# Interface mutations in a minibinder against a ubiquinol-cytochrome c chaperone domain-containing protein

Target sequence: MLLSNLKKFFYKKKYNIKETKNILNNIIEIAYSDFFIKKYKIPNTFQARYEIILIFIFLLYIRFKKDKLSKERMQAIYDYLFEYLDYSLREVGVGDLSVGKKVKALARIFSFRMKVYEKSISVEFINIKKPIKKFVYSSKIANNNLNNFYNYIKLQHKRITSSSYKVIVNKNFFKKIN

Starting binder sequence: SVEDLIRRKLGESQLEFIKSVLRNPSSSSEDRKKVFALLLYLVEVLAESSSGESSEDDAFREIDRFLARF

The predicted pose of the binder on its target:
């Protein structure tokens, strides 16, 4: 019974896992690239790298909103990210029985930030510069350098908008440079 | 300290794993993903144990202070 349920769970996830893994691996690899961090004057901090990951997931979110299957695709990304977090912590043998509670708290915080980014672009996309400056740069970046990173983000948004789902889920879709 | 917190919450072997990945620029993307997950968990543990405003910002700062050693 338990093993059968696990196999059924993994079979369902298997059809979506490869695509989701490709996207998330690409995003994480860029966020942890020293070249990328230095090029855009991003602070070399865990907090800034976490925010970069959020921004890429946000770009995927606004693209997939327009698809018929957008809920399923975004749910798969969300499920993989937080199920991977939960699994990693339990696999390690964390002595804190509240792992699931902490993962749910992180998911709520993640969702709140996504709404901040979505609200910022309600009038026009360039307004994303405000939360980028606040959360990536801790409000400590010259406008020239902020504009360089914004132009990169704007181009990724344009690439996503002009690409099919199949292209977006390919390995290395997001690039470190324009 | 964050090192003591990692030892208490994750154990000594996980502390050494985290350190080894942070010090090795050739570590695999899977290992880097695992460390990311562990650090994010620690941010939440620190934020929950703190009272007051900006507890998440303070938690990130403590994690980043620890990471600066590597």
């Amino acid at each position: 019974m338990l093993l059968s349920n696990l196999k059924k769970f993994f079979y369902k996830k298997k059809y979506n896992i490869k695509e989701t893994k490709n996207i998330l691996n690409n995003i994480i690899e860029i966020a942890y690239s020293d070249f990328f961090i230095k090029k855009y004057k991003i602070p070399n901090t865990f907090q800034a790298r976490y925010e970069i990951i959020l921004i890429f997931i946000f770009l995927l979110y606004i693209r997939f909103k327009k698809d018929k299957l957008s809920k399923e695709r975004m749910q798969a990304i969300y499920d993989y990210l937080f199920e991977y977090l939960d699994y990693s912590l339990r696999e390690v043998g964390v002595g804190d029985l509240s792992v699931g509670k902490k993962v749910k708290a992180l998911a709520r915080i993640f969702s709140f930030r996504m709404k901040v980014y979505e609200k910022s672009i309600s009038v026009e996309f360039i307004n994303i510069k405000k939360p980028i400056k606040k959360f990536v740069y801790s409000s400590k970046i010259a406008n020239n350098n902020l504009n360089n990173f914004y132009n990169y983000i704007k181009l990724q948004h344009k690439r996503i908008t002009s690409s099919s789902y199949k292209v977006i889920v390919n390995k290395n879709f997001f690039k470190k440079i324009n | 300290s964050v090192e003591d917190l990692i030892r208490r919450k994750l154990g000594e072997s996980q502390l050494e794993f985290i350190k080894s990945v942070l010090r090795n620029p050739s570590s695999s993307s899977e290992d880097r993903k695992k460390v990311f997950a562990l650090l994010l968990y620690l941010v939440e543990v620190l934020a929950e144990s703190s009272s007051g405003e900006s507890s998440e910002d303070d938690a990130f700062r403590e994690i980043d202070r620890f990471l600066a050693r590597f």

The target was a ubiquinol-cytochrome c chaperone domain-containing protein from Alphaproteobacteria. Its largely helical site included an aromatic patch around Phe46 and Tyr50, an aliphatic patch of Leu89, Val92 and Val94, and a stretch from Lys102 to Ile109. The 70-residue binder met it mainly through helices 3 and 4. All structures and binding effects described here came from computation, not measurement. Each design was built on, and compared with, the best design so far.

## Helix 3 and its neighbors

The first design carried leucine in place of Lys34 and tryptophan in place of Tyr41. Predicted engagement of the target fell sharply. Binder Lys34 had only grazed target Tyr84, whereas Tyr41 had rested against target Leu89, Val94 and Lys102. The larger indole may have fitted poorly there, but the variant could not be placed reliably, and neither mutation was kept.

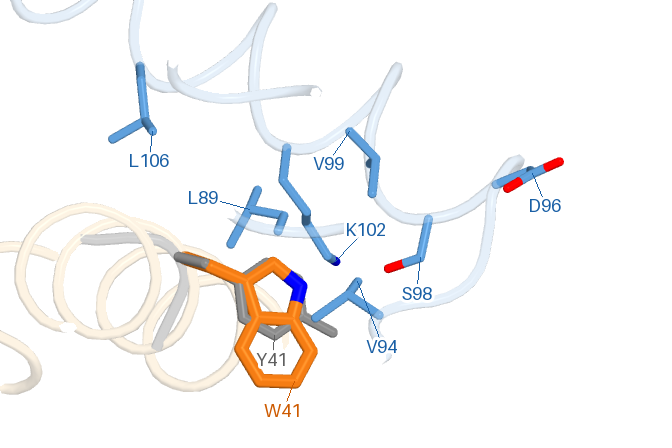
Tryptophan in place of Tyr41 near target Leu89, Val94 and Lys102, with the old side chain gray, the new one orange and target residues blue. These views use one predicted model apiece and draw its polar contacts as dashes; the text counts only contacts that most of the models share.

Isoleucine in place of Phe36, with glutamate in place of Leu40, appeared highly unfavorable to modelled binding. Both original residues had contacted target Phe46 and Tyr50, with Phe36 also reaching target Tyr32 and Ile53. No dependable complex emerged. Burying a carboxylate and removing a ring in this nonpolar patch were both plausible costs.

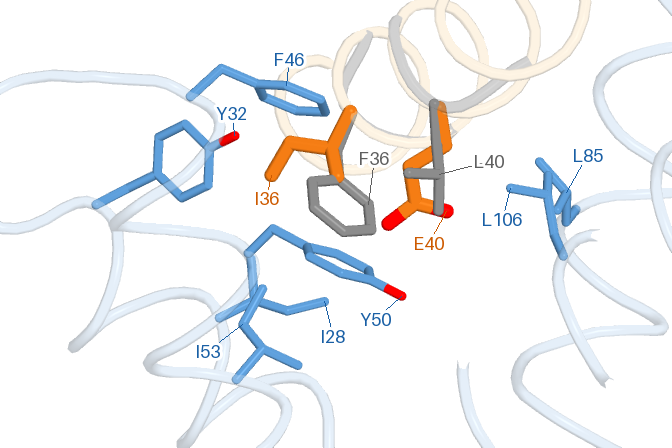
Isoleucine in place of Phe36 and glutamate in place of Leu40, overlaid on the earlier pose near target Phe46 and Tyr50.

Asparagine in place of Ser26, glutamine in place of Glu44 and arginine in place of Glu56 together improved predicted binding greatly, and all three were carried forward. Binder position 26 made no consistent contact in either form. Gln44 stayed against target Lys102, Ala105 and Leu106, and Arg56 against target Ile109, while binder Glu48 gained packing with target Lys102. These similar contacts left the size of the gain unexplained, although a less negative binder surface may have helped.

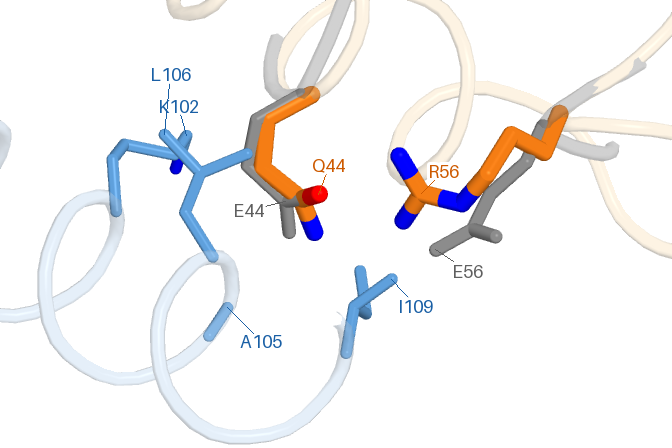
Glutamine in place of Glu44 and arginine in place of Glu56, with target Lys102, Ala105, Leu106 and Ile109.

For glutamate in place of Lys33 and serine in place of Ala37, computed binding was far lower. Binder Lys33 had hydrogen-bonded to target Asn25 and lain along target Ile28 and Tyr84, while Ala37 had brushed target Leu85, Ser88 and Leu89. The variant's position was uncertain, but charge reversal or a hydroxyl beside the leucines could have been responsible.

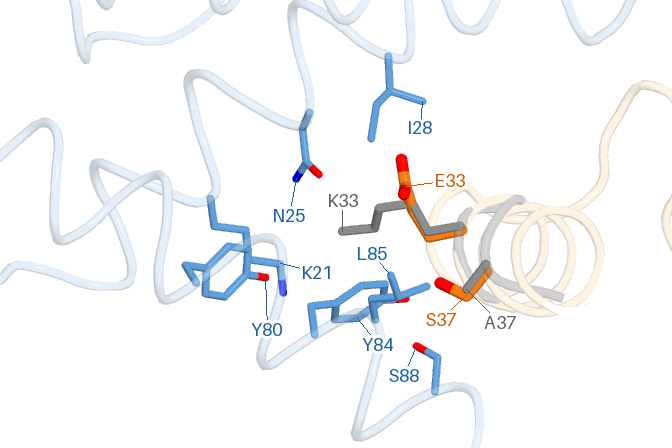
Glutamate in place of Lys33 and serine in place of Ala37, overlaid on the earlier pose near target Asn25, Tyr84 and Leu85.

## The face formed by helices 3 and 4

With leucine in place of Tyr41, asparagine in place of Phe60 and tryptophan in place of Asp64, predicted engagement waned severely. Binder Phe60 had covered target Phe46, Gln47 and Tyr50, and Asp64 had hydrogen-bonded to the backbone of target Phe46. Losing two rings and that hydrogen-bond acceptor at once may explain why no reliable arrangement was found.

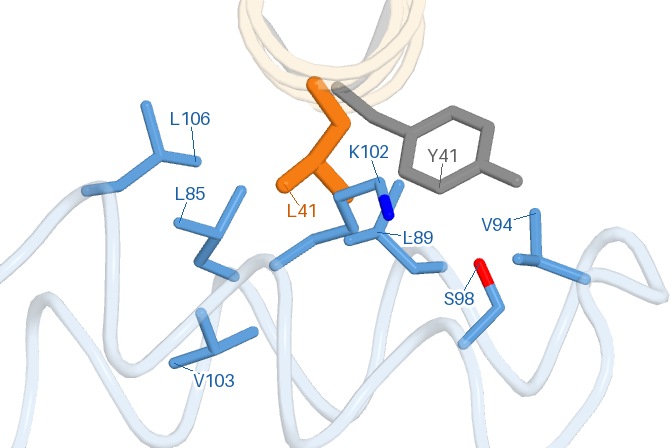
Leucine in place of Tyr41, overlaid on the earlier pose near target Leu89, Val94 and Lys102.

Isoleucine in place of Phe36, now with tryptophan in place of Gln44, seemed strongly detrimental to computed binding. Ile36 retained target Tyr32 but lost Phe46, Tyr50 and Ile53, suggesting that it could not span the patch as the ring had. Trp44 kept the partners of glutamine, although binder Val43 lost contact with target Phe46, and binder Val45 and Glu48 ceased packing against target Lys102.

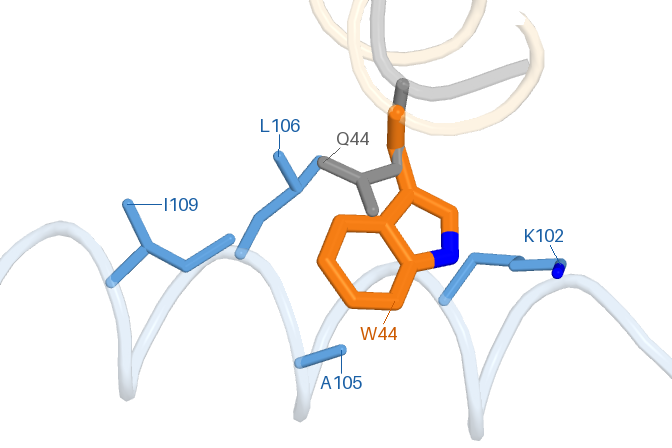
Tryptophan in place of Gln44, with target Lys102, Ala105, Leu106 and Ile109.

The result for isoleucine in place of Lys33 and histidine in place of Lys34 was that predicted binding deteriorated. Ile33 still touched target Asn25, Ile28 and Tyr84, but its side chain could not hydrogen-bond. His34 lay against target Tyr84 and Ser88, giving up the salt bridge to target Glu91 that Lys34 made in the best design so far. Packing apparently did not compensate for these polar interactions.

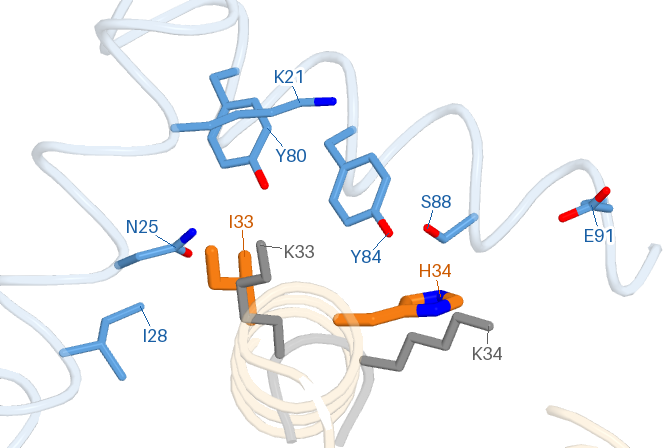
Isoleucine in place of Lys33 and histidine in place of Lys34, with target Asn25, Tyr84, Ser88 and Glu91.

For leucine in place of both Phe36 and Gln44, modelled binding was lower. Leu36 held only target Phe46, and Leu44 lost target Ala105. Binder Val43 and Val45 also lost their packing. Like isoleucine, leucine covered only part of the surface reached by Phe36, suggesting that hydrophobicity alone was insufficient there.

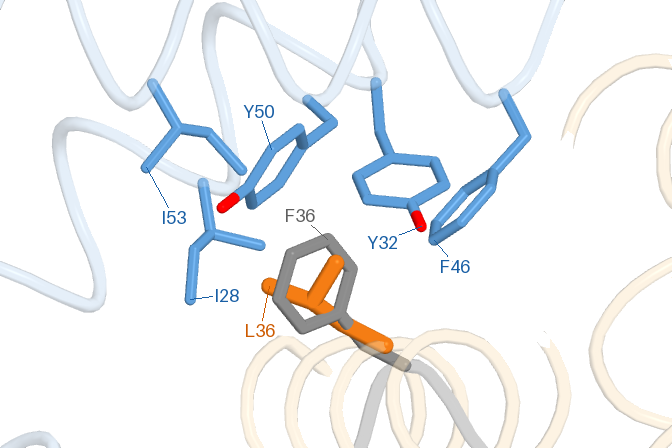
Leucine in place of Phe36, with target Tyr32, Phe46, Tyr50 and Ile53.

The next design had histidine in place of Tyr41, aspartate in place of Gln44 and glutamate in place of Asp64. Its predicted engagement dropped steeply, leaving no trustworthy placement. Histidine offered less nonpolar surface to target Leu89 and Val94, aspartate restored a negative charge, and the longer glutamate might have misaligned the backbone hydrogen bond to target Phe46. These effects could not be separated.

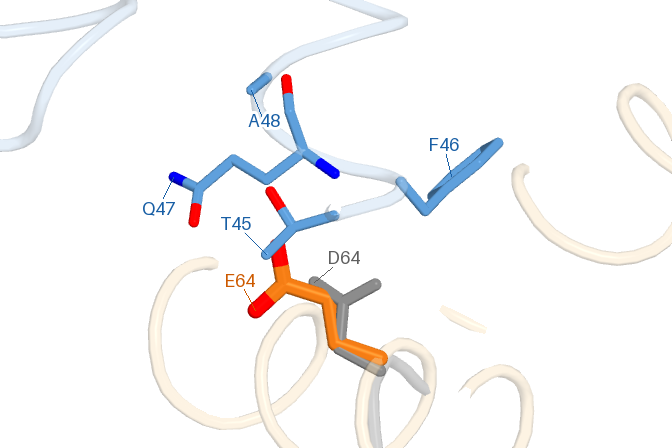
Glutamate in place of Asp64, overlaid on the earlier pose near target Thr45, Phe46 and Gln47.

Glutamine in place of Arg56, leucine in place of Ile63 and phenylalanine in place of Asp64 appeared very unfavorable to predicted binding. Arg56 had contacted target Ile109, and Ile63 target Phe46; the new contacts could not be established. Phenylalanine could not accept the hydrogen bond made by Asp64, one possible contribution to the loss.

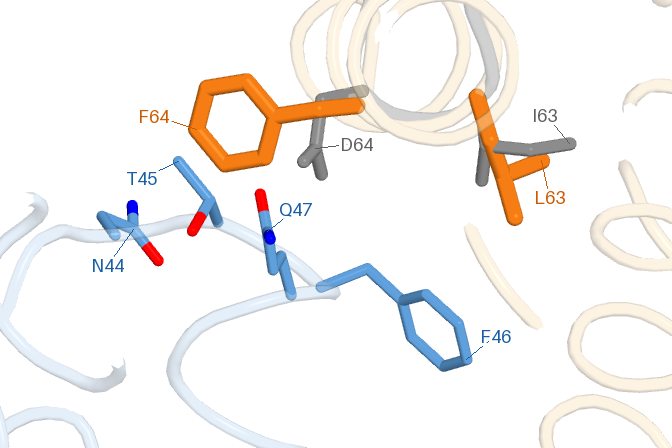
Phenylalanine in place of Asp64 and leucine in place of Ile63, overlaid on the earlier pose near target Thr45 and Phe46.

Leucine in place of Tyr41, with isoleucine in place of Val43, made computed binding much worse. Leu41 preserved contact with target Leu89, Val94 and Lys102, but Ile43 only skimmed target Phe46, against which valine had packed, and binder Gln44 lost target Leu106. New hydrogen bonds joined binder Gln14 to the target Val92 backbone and binder Glu30 to target Tyr84. These mixed changes did not account for so large a decline.

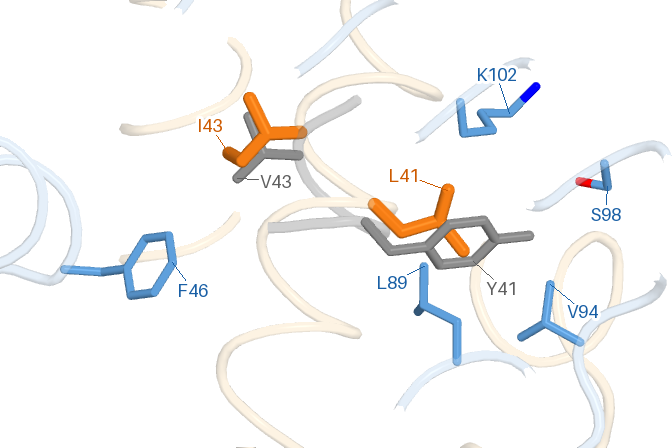
Leucine in place of Tyr41 and isoleucine in place of Val43, with target Phe46, Leu89, Val94 and Lys102.

For glycine in place of Lys34 and aspartate in place of Tyr41, expected binding was much lower, and no credible complex was obtained. Glycine removed the salt-bridge partner of target Glu91 and may have loosened the helix. Aspartate was probably too short and polar for target Leu89 and Val94.

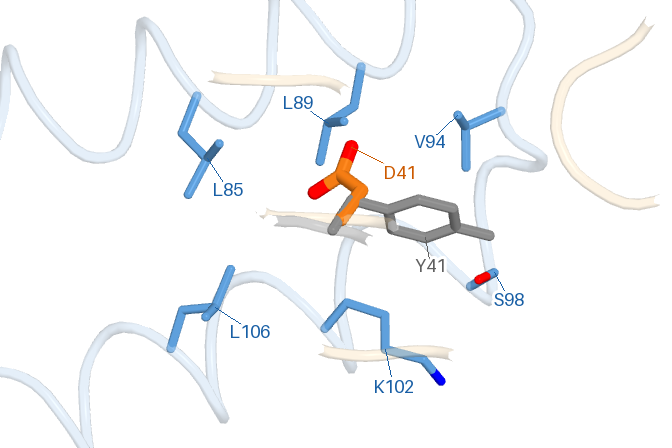
Aspartate in place of Tyr41, overlaid on the earlier pose near target Leu89, Val94 and Lys102.

With methionine in place of Val45 and phenylalanine in place of Asp64, modelled engagement weakened greatly. Binder Val45 had leaned on target Lys102, and Asp64 on target Thr45 and Phe46. The binding arrangement became uncertain, again consistent with a need for the aspartate's hydrogen bond, although the longer methionine could also have interfered.

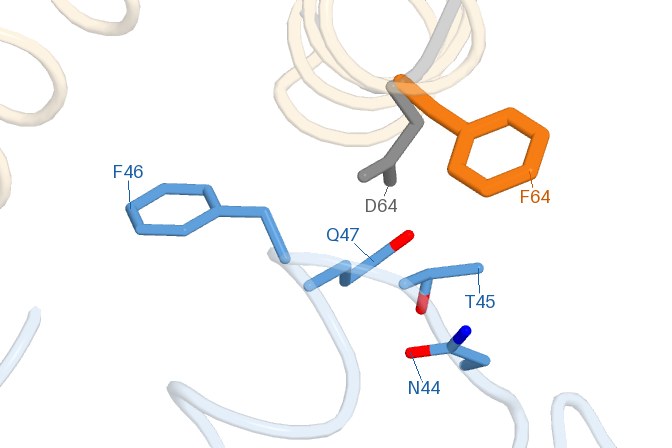
Phenylalanine in place of Asp64, overlaid on the earlier pose near target Thr45, Phe46 and Gln47.

## Helix 1 and the flanks of helix 3

Phenylalanine in place of Leu10, with alanine in place of Leu22, seemed favorable to predicted binding, and both mutations were retained. Leu10 had touched only target Val94, whereas Phe10 also reached target Leu89 and Val92. Binder position 22 had no lasting contact, and binder Val43 lost target Phe46. Broader coverage of the aliphatic patch was a plausible cause, though Phe10 was not tested alone.

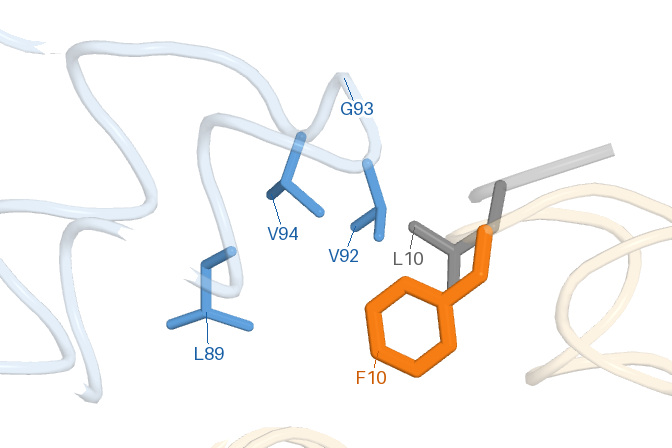
Phenylalanine in place of Leu10, with target Leu89, Val92, Gly93 and Val94.

The finding for glutamate in place of Lys9 and valine in place of Phe70 was improved computed binding, and both were carried forward. Lys9 had grazed target Val94, and Glu9 lay just as lightly against target Val92 and Val94. Position 70 made no stable contact. Binder Gln44 picked up packing with target Ala105, while binder Leu67 lost target Phe46. The contacts offered no clear explanation.

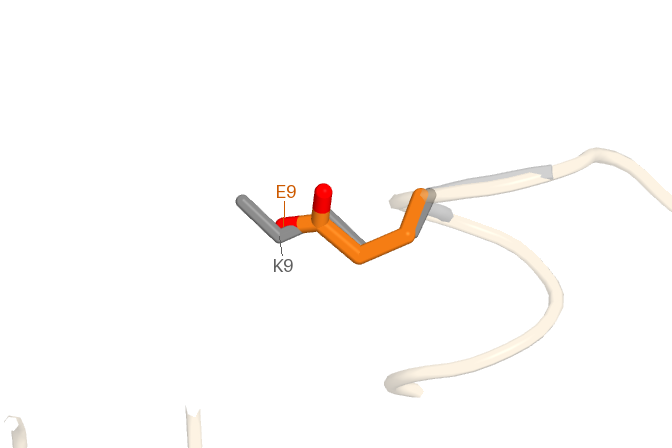
Glutamate in place of Lys9, with no target residue near enough to be drawn.

For leucine in place of Glu30 and phenylalanine in place of both Leu39 and Gln44, predicted binding was far lower. Leu30 gave up a hydrogen bond to target Asn25, Phe39 remained on target Phe46, and Phe44 lost target Leu106, as did binder Leu40. Hydrogen bonds from binder Lys33 to target Tyr80 and from binder Tyr41 to target Ser98 also disappeared. These losses apparently outweighed renewed packing by binder Val43 and a salt bridge between binder Asp57 and target Arg113.

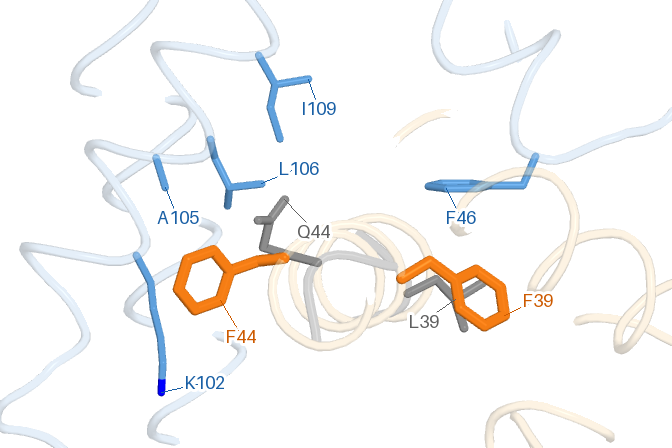
Phenylalanine in place of both Gln44 and Leu39, with target Phe46, Lys102, Ala105 and Leu106.

## The whole interface

The best design overall carried Glu9, Phe10, Ala22, Asn26, Gln44, Arg56 and Val70. It was predicted to bind far better than the starting design, through a confidently modelled interface.

Final binder sequence: SVEDLIRREFGESQLEFIKSVARNPNSSSEDRKKVFALLLYLVQVLAESSSGESSRDDAFREIDRFLARV

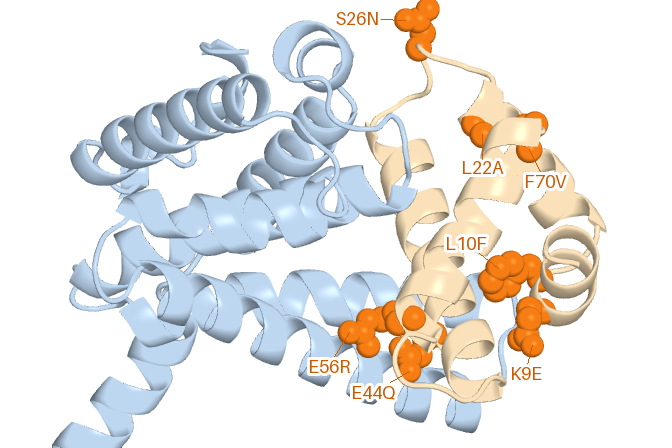
The final complex, with the target pale blue, the binder pale orange and side chains differing from the start as orange spheres.

Because mutations always came in groups, preferences at individual positions remained inferences. The predictions favored a nonpolar center, with binder Phe36 and Phe60 on target Phe46 and Tyr50, and binder Leu40 on target Tyr50 and Leu106. They also favored aromatic residues over the aliphatic patch: binder Phe10 on target Val92 and Val94, and binder Tyr41 on target Leu89 and Val94, with a hydrogen bond to target Ser98.

Around this center, the preferred side chains were polar: binder Lys33 toward target Asn25 and Tyr80, Lys34 toward target Glu91, and the short Asp64 toward the backbone of target Phe46 and Gln47. Neutral Gln44 and positive Arg56 were favored together along target Lys102 to Ile109. The predictions disfavored designs with aliphatic residues at binder position 36, a negative charge at 33 or 40, large hydrophobic residues at 44 or 64, or any tested replacement of Tyr41.